Nanobody mutations against a PqqD family protein

The target was the PqqD family protein of the HPr-rel-A system from Actinomycetes.

Target sequence: MTLRPRAQVTMTRADDGMVVLDERTGRYWQLNHSAAYMLERLVDGDTVDQVAEHVAASAGVDTADVRSDVDAFIGRLRHAGLIAE

Starting nanobody, numbered sequentially along the chain: QVQLVESGGGSVQAGGSLRLSCAASGTFFRLSPVGWFRQAPGKEREGVAALRRFPRSTYYADSVKGRFTVSLDNAKNTVYLQMNSLKPEDTALYYCAAGWLSGNNWDVPEDYDYWGQGTQVTVSA

In silico complex, binder last:
Amino acid sequence: MTLRPRAQVTMTRADDGMVVLDERTGRYWQLNHSAAYMLERLVDGDTVDQVAEHVAASAGVDTADVRSDVDAFIGRLRHAGLIAE
Amino acid sequence: QVQLVESGGGSVQAGGSLRLSCAASGTFFRLSPVGWFRQAPGKEREGVAALRRFPRSTYYADSVKGRFTVSLDNAKNTVYLQMNSLKPEDTALYYCAAGWLSGNNWDVPEDYDYWGQGTQVTVSA
Repeated sequence: MTLRPRAQVTMTRADDGMVVLDERTGRYWQLNHSAAYMLERLVDGDTVDQVAEHVAASAGVDTADVRSDVDAFIGRLRHAGLIAE
Repeated sequence: QVQLVESGGGSVQAGGSLRLSCAASGTFFRLSPVGWFRQAPGKEREGVAALRRFPRSTYYADSVKGRFTVSLDNAKNTVYLQMNSLKPEDTALYYCAAGWLSGNNWDVPEDYDYWGQGTQVTVSA
């Protein structure tokens, strides 16, 4: 529900995106504007539904489609080992 | 759901040029990282070119370096692949792919989250 980065993961805002560094492995990823927004909202405690509703309302698109994107994003973060279970 | 739409494919004689476009629908999603892949009949899908925003970098397969150029129009949320000096071996179905995270490798299909349906490029001798 509430998304938590793993220990020693550093999130740094840059330009129109974000850099996420896993300090234990030295691996890093660049997140685009959309990914950075979603990650910040989820870390601040917004639920998947809340993020999807806010994005859908502001973009004029179907909430279910945005929710699918948010779920896919969380799955990608988990696969990269960036978030705690 | 984000959808990617390729356009600009077609038939051309060897030595000719084409410009492929890939646009994201859904307005919230911005293209980066983005890659172009291609698949010829009987072959596996291979990376052609990729673009990252941070740091700004472009990547190309050795077989297309100097002939193809990838670029991004932020205002239109559209990525382009300019293909010059086309050869018959460039004949393939070309796919646009985009994702949430840019890691170390640019040409790994599994690192991309969204894919277009493809646009055919045919280069005749």

All structures and effects described here were predicted by computation, and none was measured in an experiment.

1. The first design combined P55→V in CDR2 with D113→K in CDR3. P55 had only grazed the target's Q30, while D113 had formed a salt bridge with the target's R76. The predicted effect was strongly negative, and the starting nanobody remained the working design. No reliable binding pose emerged. Lysine would have put a positive charge beside an arginine, a plausible cause, though the valine may have contributed.

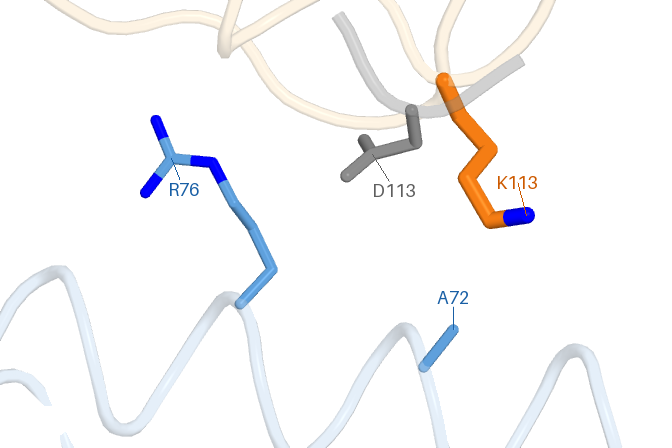
D113→K beside target A72 and R76, with the old side chain in gray, the new one in orange and target residues in blue. Each close-up shows one of several predicted models, with close polar atoms joined by dashes; a bond that most other predictions lack is treated as absent in the text.

2. G26→S changed a CDR1 residue that brushed target V61, and Y114→H changed a CDR3 residue hydrogen-bonded to target D69. Together they had an essentially neutral predicted effect and were not kept. S26 found no stable partner, and H114 only skimmed D69. The binder's W100 gained a backbone hydrogen bond with target N32 while its L101 lost target L77, so gains and losses may have cancelled.

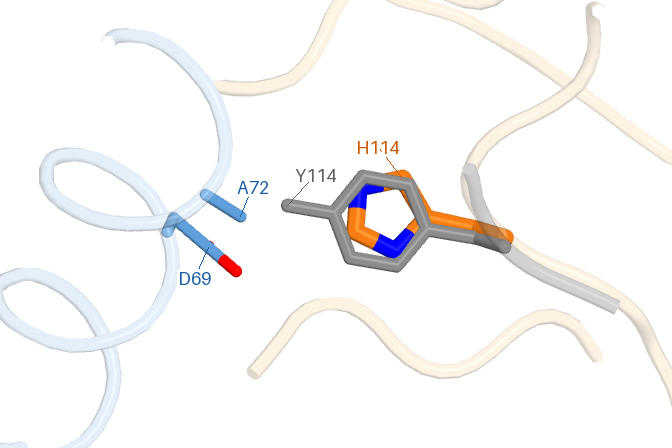
Y114→H near target D69 and A72.

3. Two phenylalanines were replaced through F28→L in CDR1 and F54→S in CDR2. F28 had rested against target S34, M38 and V55. F54 had contacted target A14 and Q30, with a backbone hydrogen bond to the latter. The predicted effect was positive, and this became the working design. L28 now lay against target A59, and S54 hydrogen-bonded to target D16. A small hydroxyl probably suited that acidic loop, although the mutations were not tested separately.

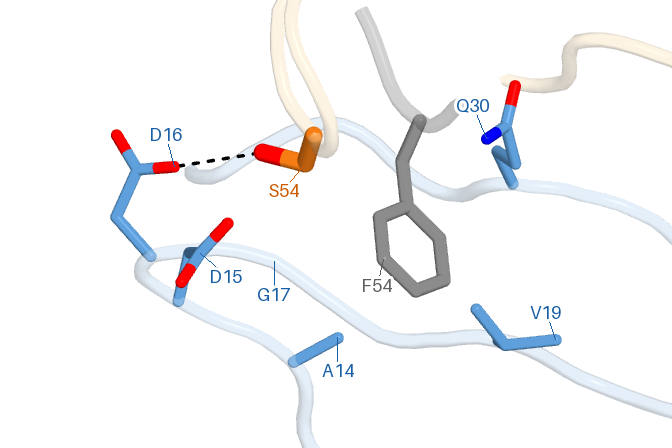
F54→S among target A14, D15, D16 and Q30.

4. Next came L28→A and W100→M. L28 had contacted target A59, and W100 in CDR3 had covered target M38, D69 and F73. The pair was dropped after a large negative predicted effect. A28 made a backbone hydrogen bond to D69, and M100 touched only target A72 and F73. The binder gained polar contacts with target R27 and Y28 but lost the bond from its S54 to D16. The smaller side chains likely left hydrophobic surface poorly covered.

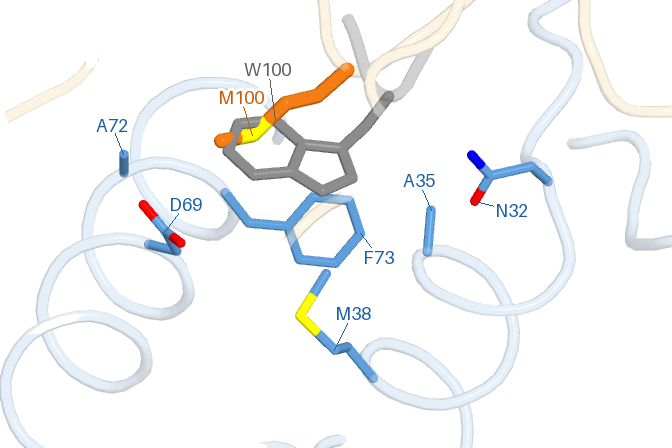
W100→M near target M38, D69, A72 and F73.

5. G26→S was paired with L101→T. G26 had no consistent contact, whereas L101 in CDR3 had nestled among target W29, L31, R76 and L77. The predicted effect was sharply negative, leaving the working design unchanged. S26 again found no partner. T101 kept W29 and L31 and hydrogen-bonded to R76, but no longer reached L77. Since S26 had appeared in a neutral design, the likelier problem was a short, polar threonine in a largely greasy pocket.

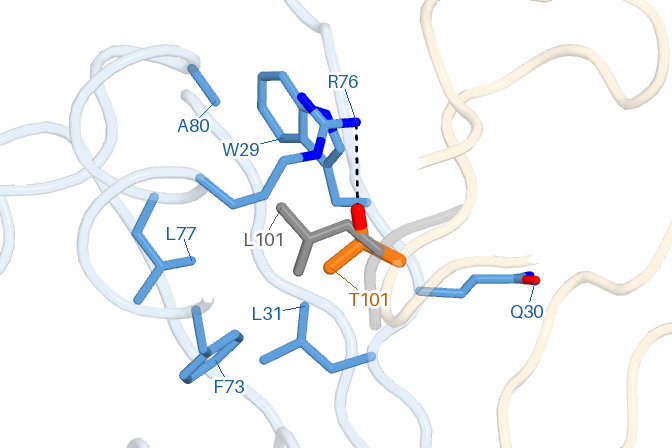
L101→T among target W29, L31, R76 and L77.

6. Both S102→L and Y114→F fell in CDR3. S102 had shared a backbone hydrogen bond with target Q30, and Y114 had bonded to target D69. Here the predicted effect was strongly negative, and neither was retained. L102 preserved the backbone bond, but F114, lacking a hydroxyl, made no lasting contact. The binder's R52 and S54 also lost their hydrogen bonds to target Q30 and D16, suggesting that the bulkier leucine disturbed CDR2.

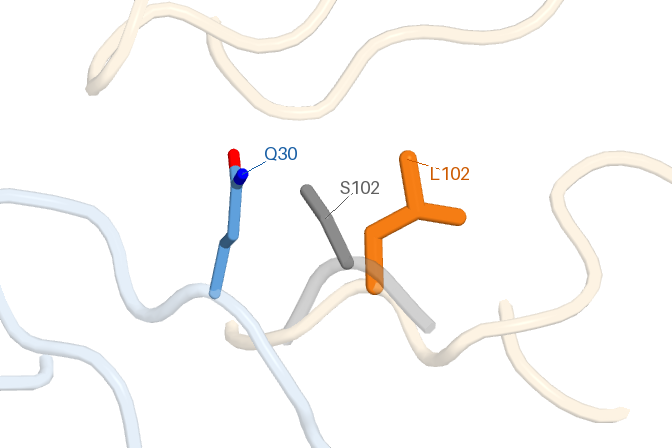
S102→L beside target Q30.

7. This design carried P55→S and Y114→F, replacing a proline in light contact with target D15 and Q30 and the tyrosine bonded to target D69. It was set aside for a strongly negative predicted effect. The complex could not be modelled with confidence. Proline may have held CDR2 in shape, but the tyrosine's hydroxyl was removed too, so the cause stayed uncertain.

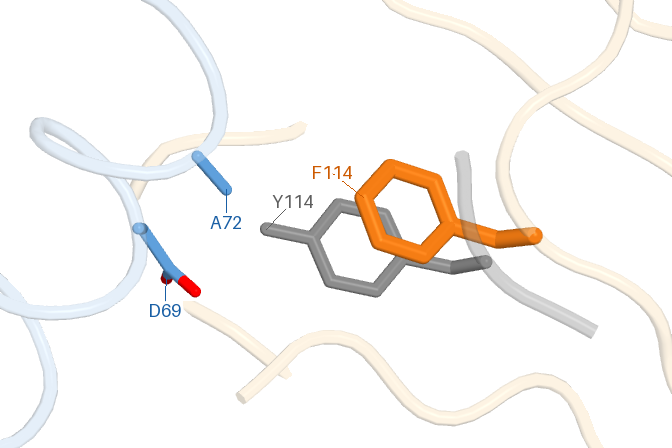
Y114→F near target D69 and A72.

8. L101→Y and D113→S altered the leucine among target W29, L31, R76 and L77 and the aspartate paired with R76. The predicted effect was negative by a wide margin, and the working design stood. No dependable pose was found. Tyrosine may have been too large for the pocket, and serine could not supply the charge for a salt bridge.

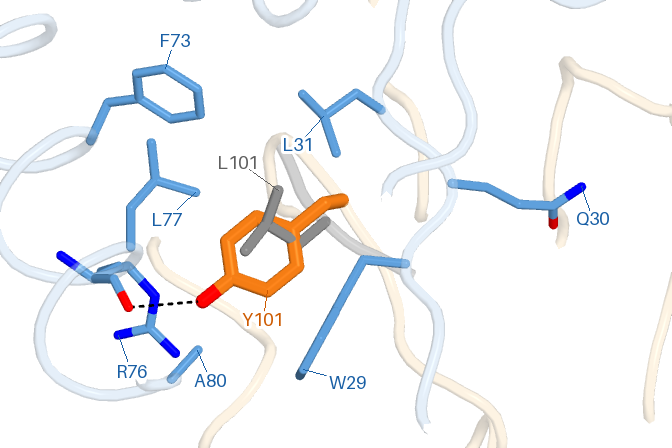
L101→Y among target W29, L31, R76 and L77.

9. S32→T in CDR1 accompanied P55→I. S32 had leaned on target N32, and P55 had lightly touched target D15 and Q30. Their predicted effect was negative, so both were discarded. T32 made a backbone hydrogen bond to N32, I55 settled against Q30, and binder R53 gained a salt bridge with target D16. However, binder L28 lost target A59 and binder S54 lost its bond to D16, perhaps because the branched residues shifted both loops.

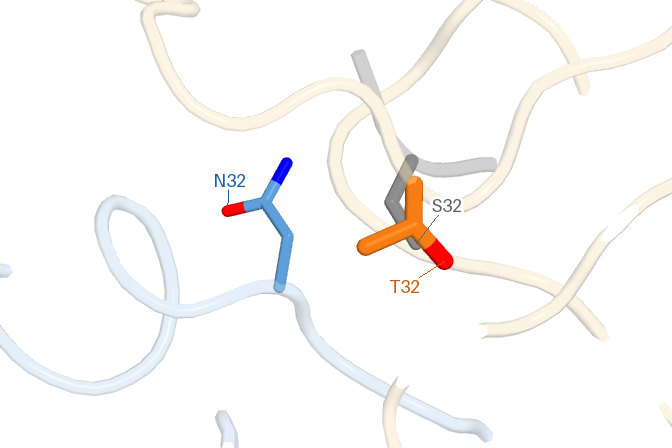
S32→T beside target N32.

10. R30→P in CDR1 and G103→R in CDR3 changed two marginal contacts, R30 with target N32 and S34, and G103 with target Y28 and W29. A negative predicted effect ruled the pair out. P30 stayed peripheral, while R103 lay against W29. Binder T27 gained target S34, V55 and V66 as binder L28 lost A59. Adding a proline and removing a glycine may have strained the loops, but the contacts gave no clear explanation.

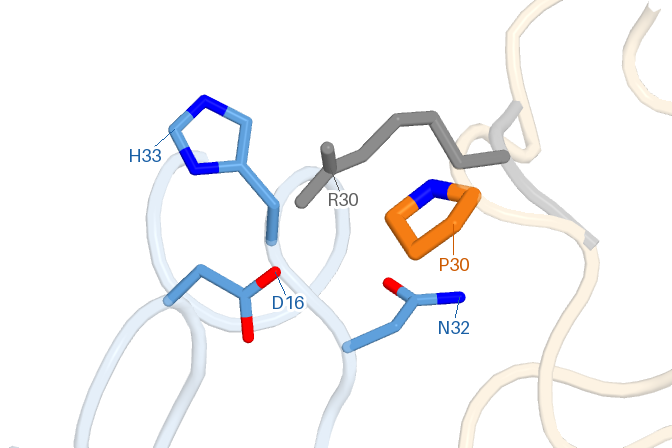
R30→P near target D16, N32 and H33.

11. S102→G and N104→H were made together in CDR3. S102 had bonded to the backbone of target Q30, and N104 had both rested on target Y28 and hydrogen-bonded to its backbone. The predicted effect was negative, and neither was carried forward. G102 kept its bond, but H104 hardly reached Y28, and the binder lost contact with target A59 and L77. A weaker hold on Y28 and a more flexible loop were both plausible causes.

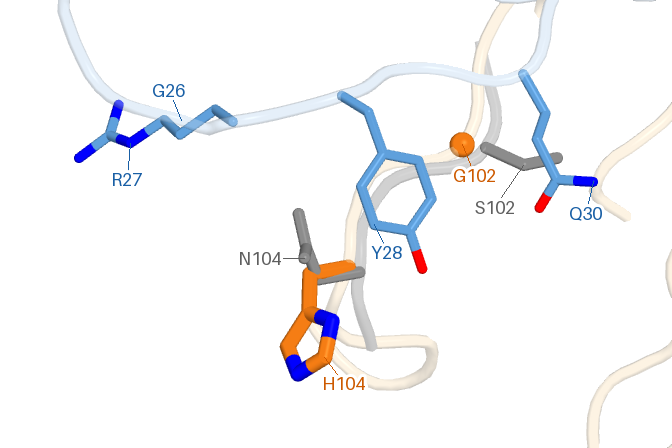
S102→G and N104→H along target R27, Y28 and Q30.

12. L28→R and S54→T replaced the leucine against target A59 and the serine bonded to target D16. The predicted effect was about neutral, and the working design stayed as it was. R28 contacted target V61, T54 lay against target N32, and binder W100 picked up target R76. These contacts may have offset the old ones, suggesting that the D16 bond was not essential.

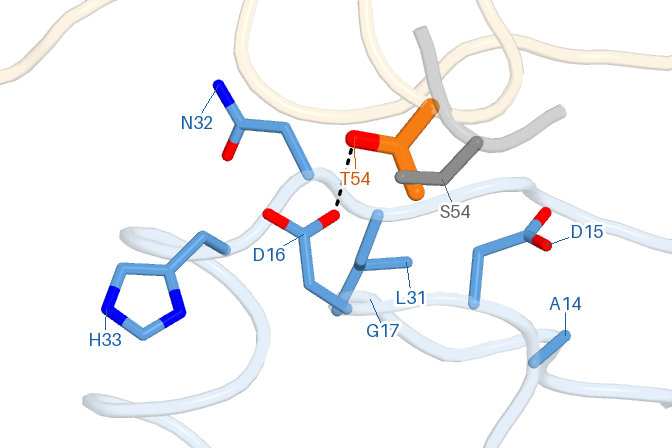
S54→T near target D16, N32 and H33.

13. R30→S was combined with S102→Y. R30 had grazed target N32 and S34, and S102 had made its backbone bond with target Q30. The predicted effect was strongly negative, and the design was abandoned. S30 remained marginal. Y102 kept the backbone bond and added further contact with Q30, yet binder R52 and S54 lost their hydrogen bonds to Q30 and D16. Leucine at 102 had come with the same losses, pointing to crowding of CDR2.

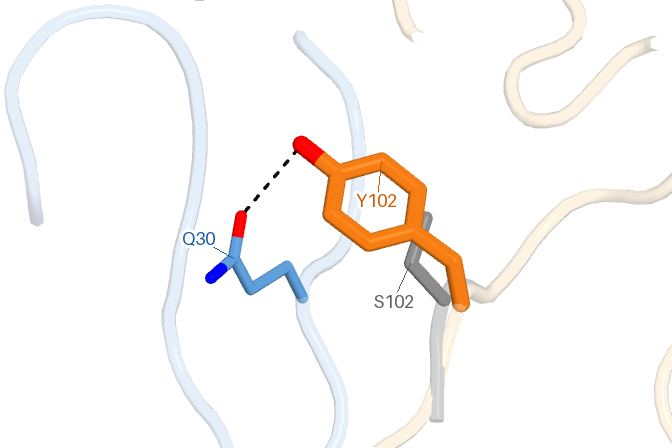
S102→Y beside target Q30.

14. L28→I and N104→R changed the leucine touching target A59 and the asparagine that lay against target Y28 and bonded to its backbone. With a large positive predicted effect, this became the working design. I28 contacted target V61, and R104 lay against Y28. Binder S54 gained a hydrogen bond to the backbone of target H33, and binder W100 reached target R76, although binder D111 lost its salt bridge there. Isoleucine probably suited the hydrophobic patch and arginine the aromatic ring, but their shares could not be separated.

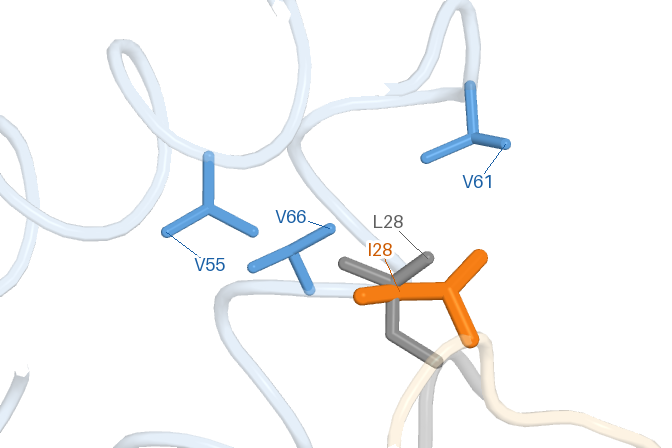
L28→I near target V55, V61 and V66, with the old binder superimposed on the new pose.

15. T27→S in CDR1 came with E110→L in CDR3. T27 had hydrogen-bonded to target D69, and E110 had only brushed target R76. The predicted effect came out negative, and both were dropped. S27 kept the bond, while L110 had no stable contact. Binder I28 gained target V55, but binder L101 lost target L77. Removing a negative charge near R76 may have mattered, though these small changes did not settle it.

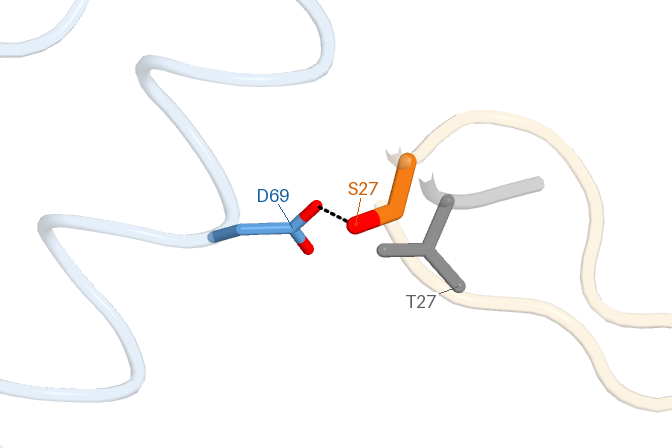
T27→S beside target D69.

16. F29→N in CDR1 was tried with S102→F. F29 had sat among target S34, M38, V55, V66 and D69, and S102 had lain against target Q30, bonded backbone to backbone. The predicted effect was heavily negative, so the working design was retained. No trustworthy pose resulted. Asparagine was probably a poor filler for that mostly hydrophobic site, and position 102 again carried a bulky residue.

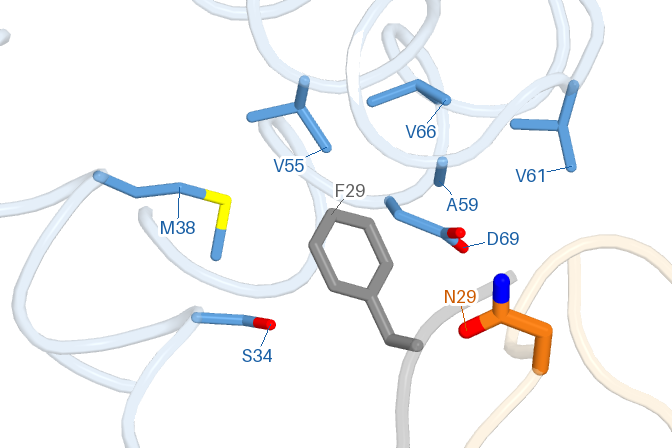
F29→N among target S34, M38, V55, V66 and D69.

17. S54→V was paired with R104→Q. S54 had touched target N32 and hydrogen-bonded to target D16 and the H33 backbone, while R104 had rested on target Y28. The predicted effect was negative, and neither was adopted. V54 merely touched D16, Q104 still contacted Y28, and binder D111 regained its salt bridge with target R76. The missing hydroxyl, the shorter and uncharged glutamine, or both could have been responsible.

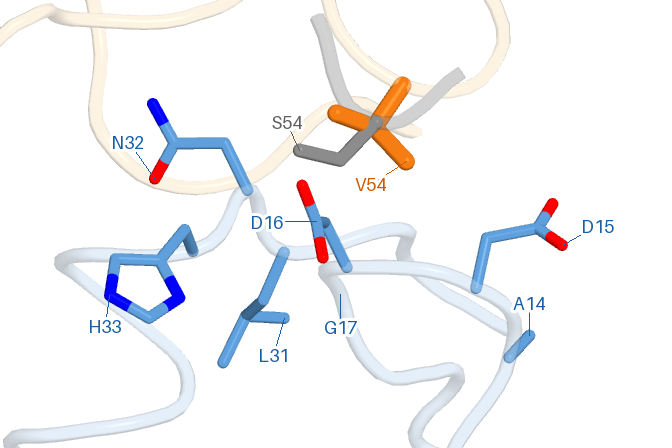
S54→V near target D16, N32 and H33.

The best overall was design 14, which differed from the start by F28→I, F54→S and N104→R. Its interface was modelled with confidence, and its predicted binding was far better than the starting nanobody's.

Final sequence: QVQLVESGGGSVQAGGSLRLSCAASGTIFRLSPVGWFRQAPGKEREGVAALRRSPRSTYYADSVKGRFTVSLDNAKNTVYLQMNSLKPEDTALYYCAAGWLSGRNWDVPEDYDYWGQGTQVTVSA

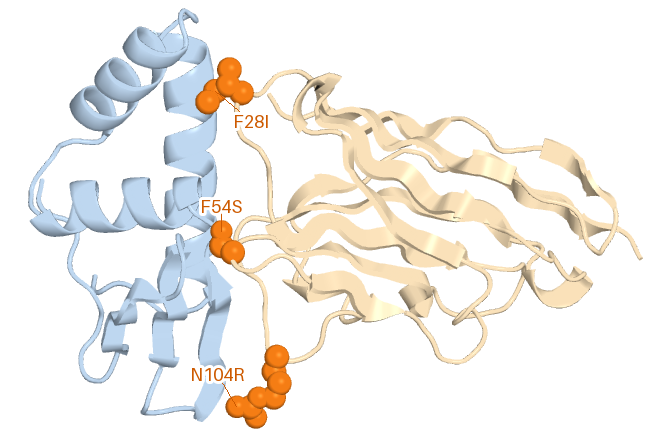
The final complex, with the target in pale blue, the binder in pale orange and the mutated side chains as orange spheres.

Because mutations came in pairs, the preferences at single positions were inferences. The predictions favored a hydrophobic core built from three binder residues: F29 against target M38, V55 and V66, W100 over target M38 and F73, and L101 among target W29, L31 and L77. Position 28 was more tolerant, with isoleucine against target V61 in the best design.

Around that core, they favored binder D113 paired with target R76, a small S102 bonded to the backbone of target Q30, and R104 against target Y28. A small hydroxyl-bearing residue at binder position 54 suited the target's surface around D16 and N32. Binder T27 and R52 added hydrogen bonds to target D69 and Q30.

The predictions argued against shrinking the core residues or making them polar, adding bulk at binder position 102, and removing the acid at 113. Every design that replaced the binder's P55 or put phenylalanine at 114 also fared worse. New contacts at a mutated site were often accompanied by losses in a neighboring loop, so the predictions favored changes that left the rest of the interface largely intact.